Target, 2-amino-4-hydroxy-6-hydroxymethyldihydropteridine pyrophosphokinase from Campylobacter: MRLAGARKIVKSRFCPSFFHKRDEFKYEALVGMGGNIGDSAKRFDKFIRAITSDSRFHVVEVSPILINAAFGYEAQDDFSNAVINLQTSMSPRNLLKILGHYESKFKRVRTFKNAPRTLDLDILYFSKKVYKTPRLIVPHPGASKRLSVIVPLGLMRG

Starting nanobody, numbered sequentially along the chain: QVQLQESGGGLVQAGGSLRLSCAASRSLDDDYDVNWYRQPPGMQRELVATIIGDDDTFYADSVKGRFTISRDRARNTVYLQMNSLKPEDTGVYYCNAFTPDIDDGGREEYWGQGTQVTVSS

The two are predicted to dock like this:
Amino acid sequence: MRLAGARKIVKSRFCPSFFHKRDEFKYEALVGMGGNIGDSAKRFDKFIRAITSDSRFHVVEVSPILINAAFGYEAQDDFSNAVINLQTSMSPRNLLKILGHYESKFKRVRTFKNAPRTLDLDILYFSKKVYKTPRLIVPHPGASKRLSVIVPLGLMRG
Amino acid sequence: QVQLQESGGGLVQAGGSLRLSCAASRSLDDDYDVNWYRQPPGMQRELVATIIGDDDTFYADSVKGRFTISRDRARNTVYLQMNSLKPEDTGVYYCNAFTPDIDDGGREEYWGQGTQVTVSS
């Protein structure tokens, strides 16, 4: 099922990026990035810079950005998606907590005047593990189905 | 600039307790996560505990139930209470402060110099 509007692939300073893996991390996670308000490319780049400086992680690869232009609905902001491959030694539950903290930090950047919904982070895959709990489902239920995941993931080197 | 200084390490018998302190030279606001890492002899540094904001905490599985991280904002200090210590807990313990907000002109990450913890059998 296609949403209304055109799709396009764009680049930013860090989308795409590629880095060599490190040996000291136990796990890899594919994390979806989403945004639909303001300059999502700039927002994704700020997030990537921040998480690259976070010693709990190592960035392996970042996809290009998929933009879905929206027509026919009152919200006229494009929806942007990208995927990031992270190494970490944290459990999936702890990863979820840290990603929630990042979401909170990025939401409050413009909280006083019609603050944008600027960054959503979802765990799509976590190494080869499967979790089905009330708070955590991995692989993400939409990971193999949604074009917002499939397209940017398909553009990654591997 | 913020400096982090760990203290409270030492030699302790298995089953004993220690409390580590991480004092910041200036106030760390609630934008910074504070982490404790440890580096066992000859091994890679590993995350032990994190405190986010005032009281959102999590721990490595190897220390859960034995270690407690806490924060005293008035003293700019984060503590790691370590109970039921085991020889496997031996290592250099490092305090780390991290914020994802690089637009505020501050540094994303600060590290302390470390404090040695040795647990004898």
């Amino acid at each position: 099922m296609r949403l209304a509007g055109a799709r396009k692939i764009v680049k930013s300073r860090f989308c795409p990026s590629f880095f060599h893996k490190r040996d000291e991390f136990k796990y890899e996670a594919l994390v979806g990035m989403g945004g639909n308000i303001g300059d999502s490319a700039k927002r994704f780049d700020k997030f990537i810079r921040a998480i690259t400086s976070d010693s709990r992680f190592h960035v392996v690869e970042v996809s290009p950005i998929l933009i879905n232009a929206a027509f026919g609905y009152e919200a006229q902001d494009d929806f942007s998606n990208a995927v990031i491959n992270l190494q970490t030694s944290m459990s999936p539950r702890n990863l979820l907590k840290i990603l929630g903290h990042y979401e909170s930090k990025f939401k409050r950047v413009r909280t006083f005047k019609n603050a944008p919904r600027t960054l959503d982070l979802d765990i799509l895959y976590f190494s080869k593990k499967v979790y089905k709990t009330p708070r955590l489902i991995v692989p993400h239920p939409g990971a193999s189905k949604r074009l917002s995941v499939i397209v940017p993931l398909g553009l990654m080197r591997g | 600039q913020v400096q982090l200084q760990e203290s409270g390490g030492g030699l302790v018998q298995a089953g004993g307790s220690l409390r580590l302190s991480c004092a910041a030279s200036r106030s760390l606001d609630d934008d910074y996560d504070v982490n404790w890492y440890r580096q066992p002899p000859g091994m890679q540094r590993e995350l032990v505990a994190t405190i986010i904001g005032d009281d959102d905490t999590f721990y490595a599985d190897s220390v859960k139930g034995r270690f407690t991280i806490s924060r005293d904002r008035a003293r700019n200090t984060v503590y790691l209470q370590m109970n039921s210590l085991k020889p496997e807990d031996t290592g250099v313990y490092y305090c780390n402060a991290f914020t994802p907000d690089i637009d505020d002109g501050g540094r994303e990450e600060y590290w302390g110099q470390g404090t040695q913890v040795t647990v004898s059998s």

All structures and binding changes here are computed predictions, not measurements.

## Variant 1

Q: Would the nanobody mutations F58L and I102L together count as affinity-maturing?

A: Yes, predicted affinity matures. In CDR2, L58 rests against target N94, K97 and I98 as phenylalanine did, suggesting that no ring is needed. In CDR3, residue 102 leaves target R49 and only grazes K46 and A50. These contacts do not explain the gain. Both mutations carry forward.

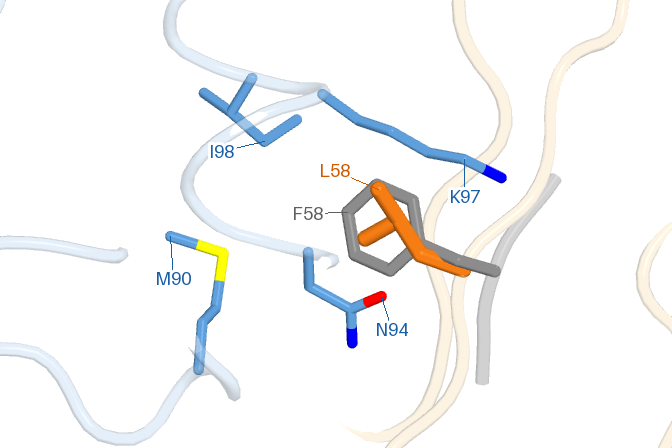
F58L near target M90, N94, K97 and I98, with the old side chain gray, the new one orange and target residues blue. Here and below, any dashes link polar atoms that lie close in one sampled model; some don't hold up in repeat predictions, and the text doesn't count them.

## Variant 2

Q: What do I52T and P100L do to the interaction?

A: They loosen the modelled interaction. T52 in CDR2 still meets target H101, while L100 in CDR3 keeps target Y102 and K105 and adds A50. Threonine's smaller nonpolar surface or the loss of proline's rigidity may be responsible. Neither is kept.

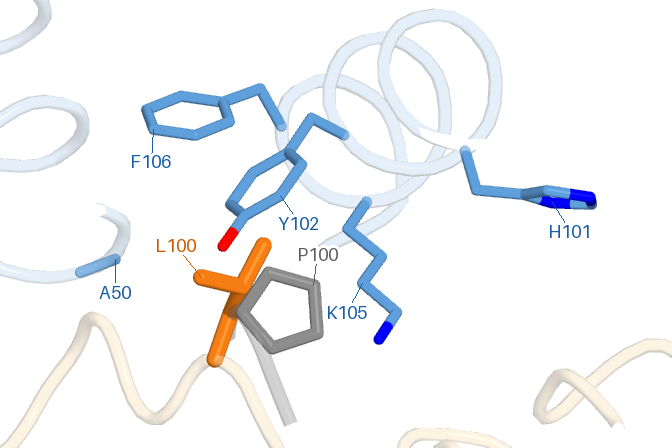
P100L near target A50, Y102 and K105.

## Variant 3

Q: Are R107I and E109N favourable or unfavourable for binding?

A: Favourable, the model predicts. In CDR3, R107 has no steady partner, whereas I107 lies against target R49 and S53. Residue 109 moves its hydrogen bond from target S55 to the S53 backbone. Binder L102 and G105 gain backbone hydrogen bonds to target K46 and R49, respectively. Removing an arginine may help the loop approach this basic helix, though neither mutation is tested alone. Both join the best design so far.

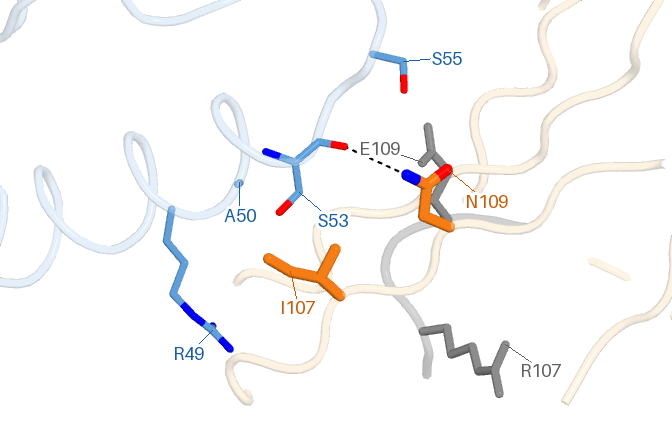
E109N and R107I near target R49, S53 and S55.

## Variant 4

Q: Do D33E, T50S, F98Y and T99S improve binding?

A: No, predicted binding is far worse. In CDR1, the longer E33 keeps the salt bridge to target R56 but loses the hydrogen bond to H101. In CDR3, Y98 trades packing against target S53 and D54 for hydrogen bonds to Y102 and the A50 backbone. Binder positions 50 and 99 make little contact either way. The pose shifts, perhaps to accommodate the longer side chains, and the set is dropped.

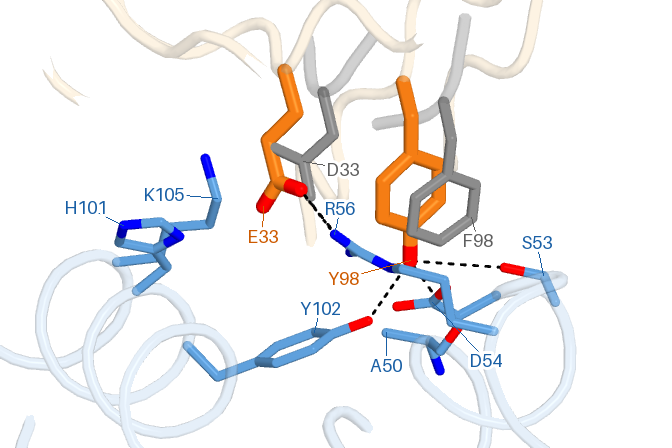
F98Y and D33E near target A50, S53, D54, R56 and H101.

## Variant 5

Q: Would D31K, Y59F, L102A and G105S mature affinity?

A: No, computed affinity stays flat. Binder residues 31 and 59 still hydrogen-bond to target K105 and N94, plausibly because they use their backbones. A102 and S105 lose backbone bonds to target K46 and R49, but a new salt bridge from binder D104 to target K46 may compensate. None carries forward.

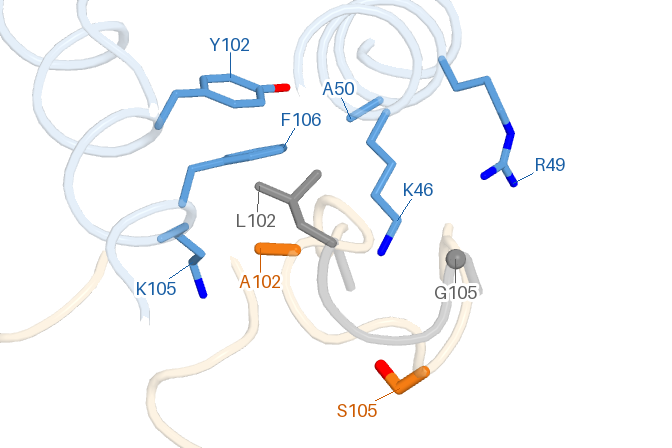
L102A and G105S near target K46, R49, K105 and F106.

## Variant 6

Q: How do L58Y and N109D affect the interaction?

A: They are predicted to loosen it. Y58 keeps leucine's partners, but neighbouring binder T57 and Y59 lose backbone hydrogen bonds to target K97 and N94, perhaps displaced by the ring. D109 also loses the bond to the target S53 backbone, so either mutation could be responsible. Both are discarded.

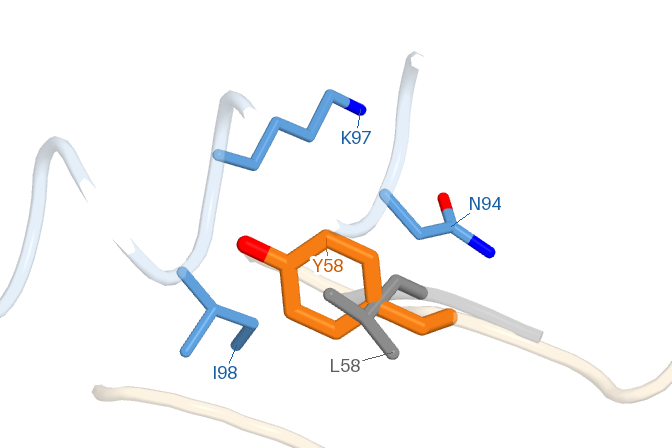
L58Y near target N94, K97 and I98.

## Variant 7

Q: Is L58I with F98Y favourable or unfavourable?

A: Neither; it looks neutral in the model and is not kept. I58 covers the same patch as leucine. Y98 stays against target S53 and D54 and adds hydrogen bonds to S53 and the A50 backbone. Those bonds may only repay the cost of stripping water from the hydroxyl.

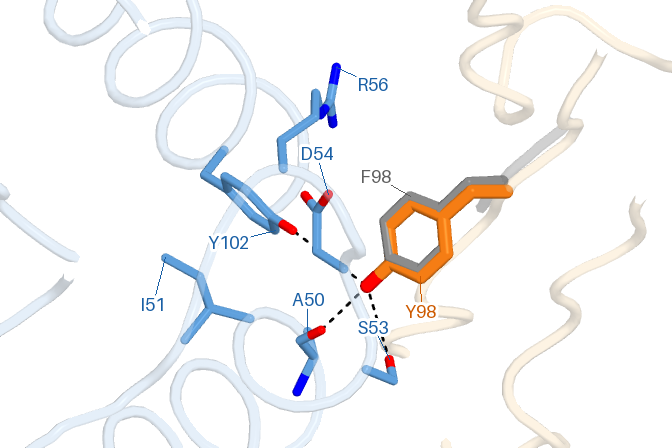
F98Y near target A50, S53 and D54.

## Variant 8

Q: Do L58F and L102F improve binding?

A: No, modelled binding worsens. As with tyrosine at 58, binder T57 and Y59 lose their backbone hydrogen bonds, again suggesting that a ring fits less well. F102 still meets target K105 but loses F106 and the backbone bond to K46. Both leucines stay.

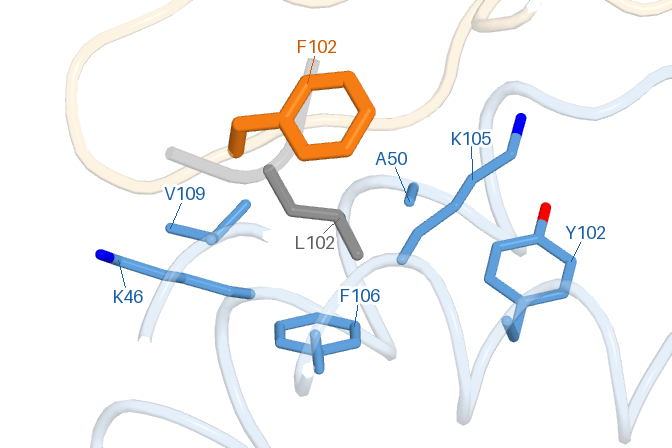
L102F near target K46, K105 and F106.

## Variant 9

Q: Would N35G, F98D, L102G and D103L be an affinity-maturing set?

A: No, predicted affinity erodes severely, and the set is rejected. The model cannot place this variant reliably, so its contacts are unknown. Plausibly, D98 puts like charge beside target D54, while G102 removes the side chain that meets target K105 and F106.

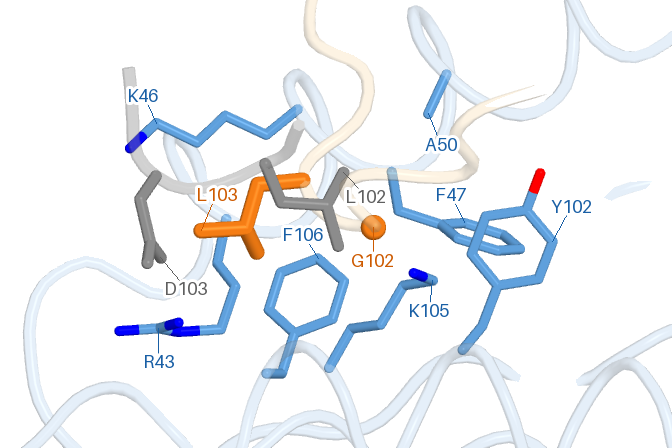
L102G and D103L, laid onto the earlier design's pose, near target K46, K105 and F106.

## Variant 10

Q: What do L58I, L102F, D103E and I107Y do to the interaction?

A: Nothing notable; the predicted interaction holds. I58 keeps its partners, F102 spreads onto additional target residues including A50, Y102 and V109, and E103 also reaches V109. However, Y107 loses target R49, and binder Y59 loses its bond to target N94. Gains and losses may cancel, and the best design so far stands.

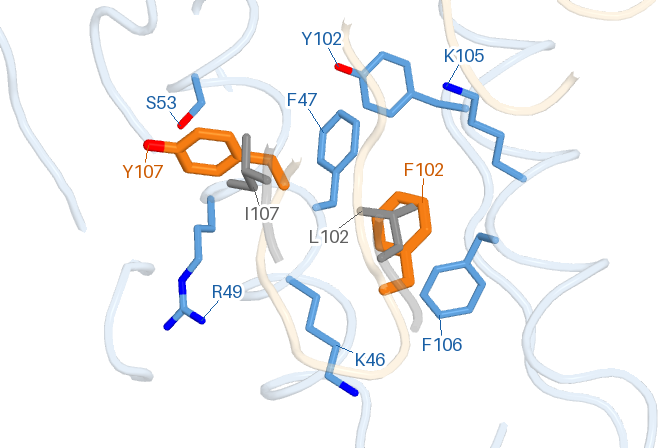
L102F and I107Y near target R49, S53, Y102 and F106.

## Variant 11

Q: Are D29S, D56T, F98Y and I107F favourable or unfavourable?

A: Neither; the prediction is neutral, and none is adopted here. Binder residue 29 has no steady contact either way. Y98 bonds as in variant 7, while F107 keeps target S53 but loses R49. T56 gives up the salt bridge to target K97, suggesting that this bridge is dispensable or its loss is offset.

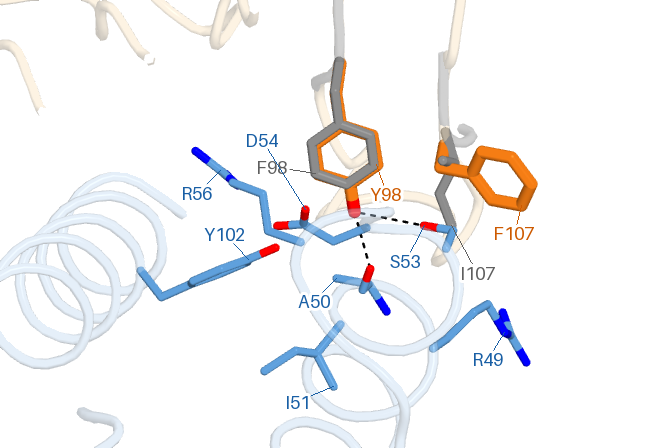
F98Y and I107F near target R49, A50, S53 and D54.

## Variant 12

Q: Do L58E, P100F, G105R and I107A improve binding?

A: No, computed binding is far worse. E58 gains a salt bridge to target K97 but loses nonpolar I98. R105 loses the backbone bond to target R49, and A107 only brushes target S53. F100 adds contact with target F106, but the losses appear to dominate. All are dropped.

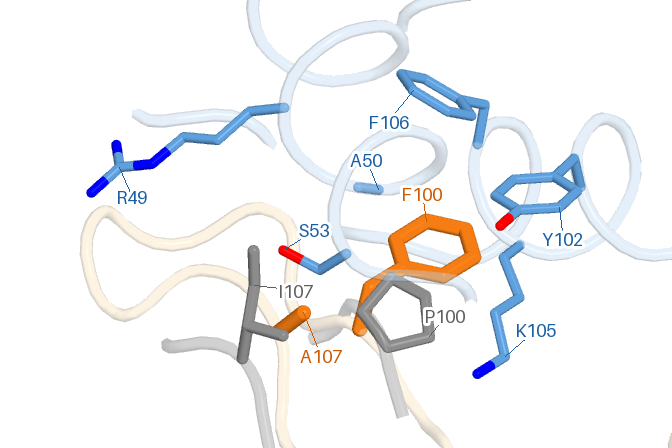
P100F and I107A near target R49, S53, Y102 and F106.

## Variant 13

Q: Would D33Y with L102F count as affinity-maturing?

A: No, it sharply erodes predicted affinity and is discarded. Y33 touches target R56, H101 and K105 but lacks aspartate's salt bridge and hydrogen bond. F102 keeps leucine's contacts and adds target Y102. Since L102F also occurs in neutral variant 10, D33Y is the likelier cause.

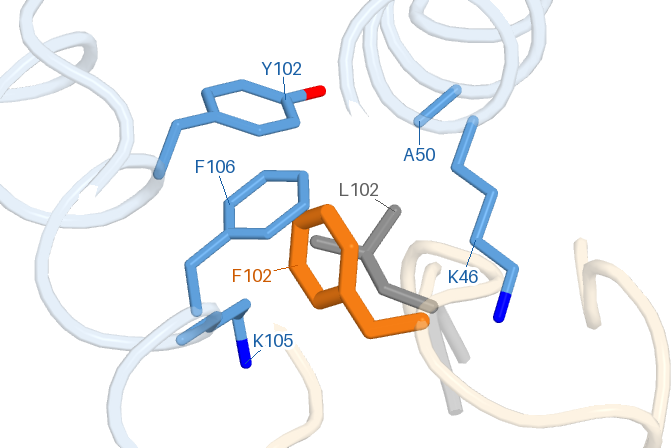
L102F near target K46, Y102, K105 and F106.

## Variant 14

Q: What happens to the interaction with F98R and L102F?

A: It loosens greatly in the model. F102 again keeps leucine's contacts. R98 gains hydrogen bonds and a salt bridge to target D54, but brings positive charge near target R56, which loses its packing with binder D33. Repulsion and the cost of burying a charge may outweigh the new bonds. Neither mutation is kept.

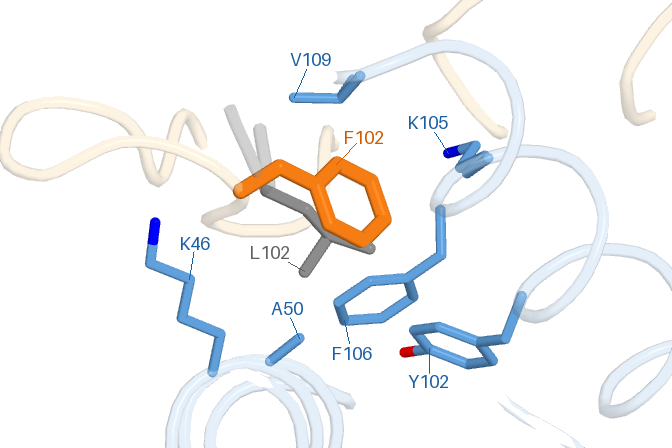
L102F near target Y102, K105, F106 and V109.

## Variant 15

Q: Are D33Y, N35T, T50E and I107W favourable or unfavourable?

A: Strongly unfavourable by prediction, so none is retained. No dependable bound structure emerges to explain why. Losing binder D33's salt bridge to target R56 is one candidate, as in variant 13, but the other mutations may contribute.

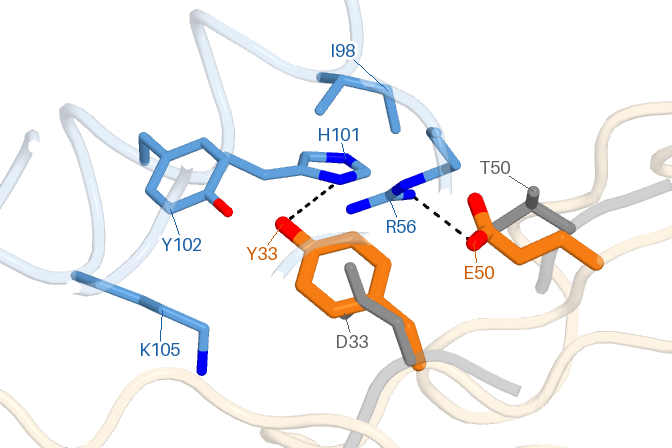
D33Y and T50E near target R56, I98 and H101.

## Variant 16

Q: Do L58G and G105N improve binding?

A: No, expected binding is worse. With no side chain, G58 loses target K97 and I98 and merely skims M90 and N94. N105 loses the backbone bond to target R49, but so does S105 in neutral variant 5, which points tentatively to the missing leucine. Both mutations are dropped.

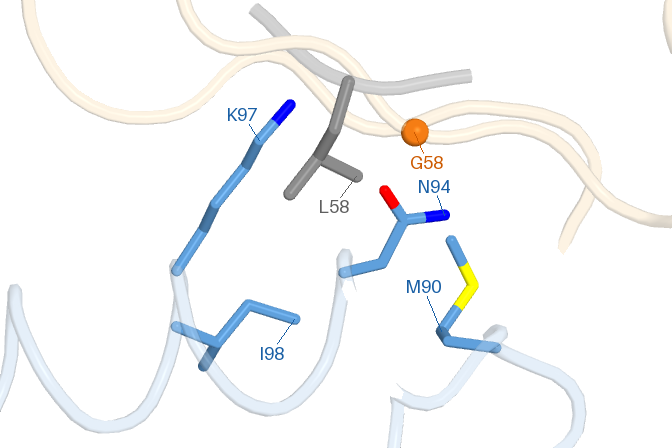
L58G near target M90, N94, K97 and I98.

## Variant 17

Q: Would D31T, D33W, L58D and F98H mature affinity?

A: No, modelled affinity falls steeply, and the set is rejected. The pose is too uncertain to assign contacts. Replacing the acid facing target R56 with a bulky ring, and putting a charge beside target I98, are both plausible costs.

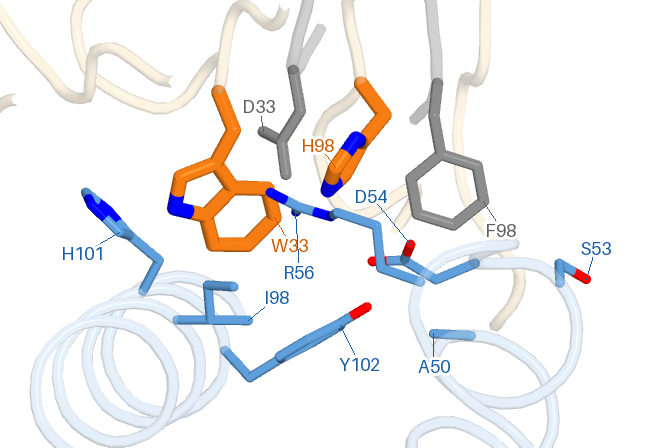
D33W and F98H near target S53, D54, R56 and H101.

## Variant 18

Q: What do D56T, T57P, D103E and D104T do to the interaction?

A: They tighten the predicted interaction and carry forward. CDR2 gives up its salt bridge and backbone hydrogen bond to target K97. In CDR3, E103 takes over from L102 the backbone bond to target K46, which T104 lightly touches. Elsewhere, binder N35 settles against target R56, and framework Y37 gains hydrogen bonds to target S55. A subtle reseating may explain the gain, but no single mutation can be credited.

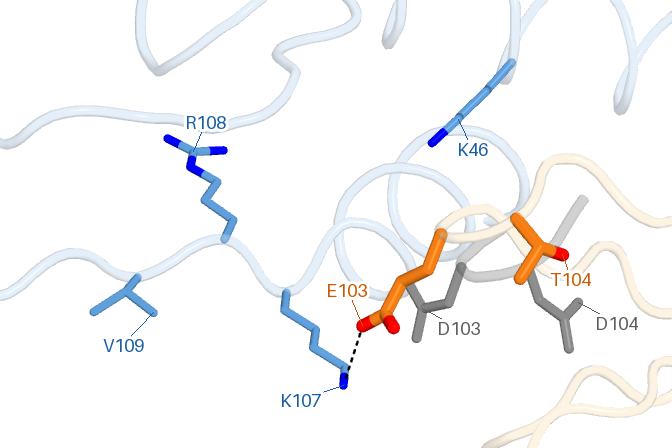
D103E and D104T near target K46, R108 and V109.

## The resulting design

Variant 18 is the best overall and is predicted to bind far better than the start. It carries D56T, T57P, F58L, I102L, D103E, D104T, R107I and E109N.

Its sequence: QVQLQESGGGLVQAGGSLRLSCAASRSLDDDYDVNWYRQPPGMQRELVATIIGDDTPLYADSVKGRFTISRDRARNTVYLQMNSLKPEDTGVYYCNAFTPDLETGGIENYWGQGTQVTVSS

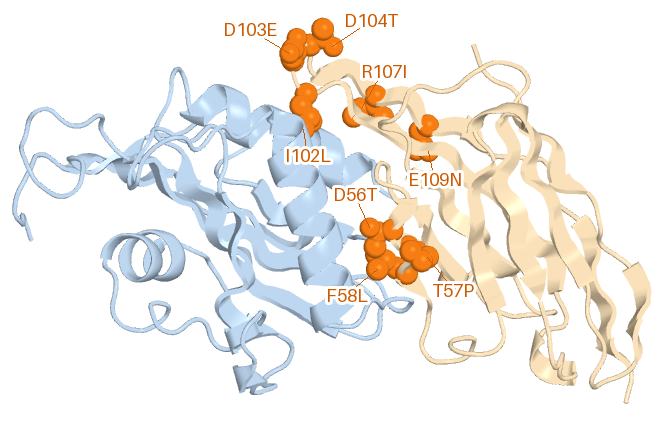
The final complex, with the target pale blue, the binder pale orange and side chains that differ from the start as orange spheres.

The predictions favour a short acid at binder position 33, where aspartate engages both target R56 and H101. At 58 they favour leucine against target N94, K97 and I98, with isoleucine apparently tolerated. At 98 they favour phenylalanine against target S53 and D54, with tyrosine offering no clear gain.

Along the rest of CDR3, they favour P100 beside target A50 and K105, L102 against target K105 and F106, I107 against target A50 and S53, and N109 bonded to the target S53 backbone. Position 102 appears to accept several nonpolar sizes, while the backbones of binder E103 and G105 hold target K46 and R49.

The predictions argue against replacing binder D33 or P100, putting a charge at 98, or using an aromatic, an acid or glycine at 58. Because every variant combines mutations, these preferences remain inferences.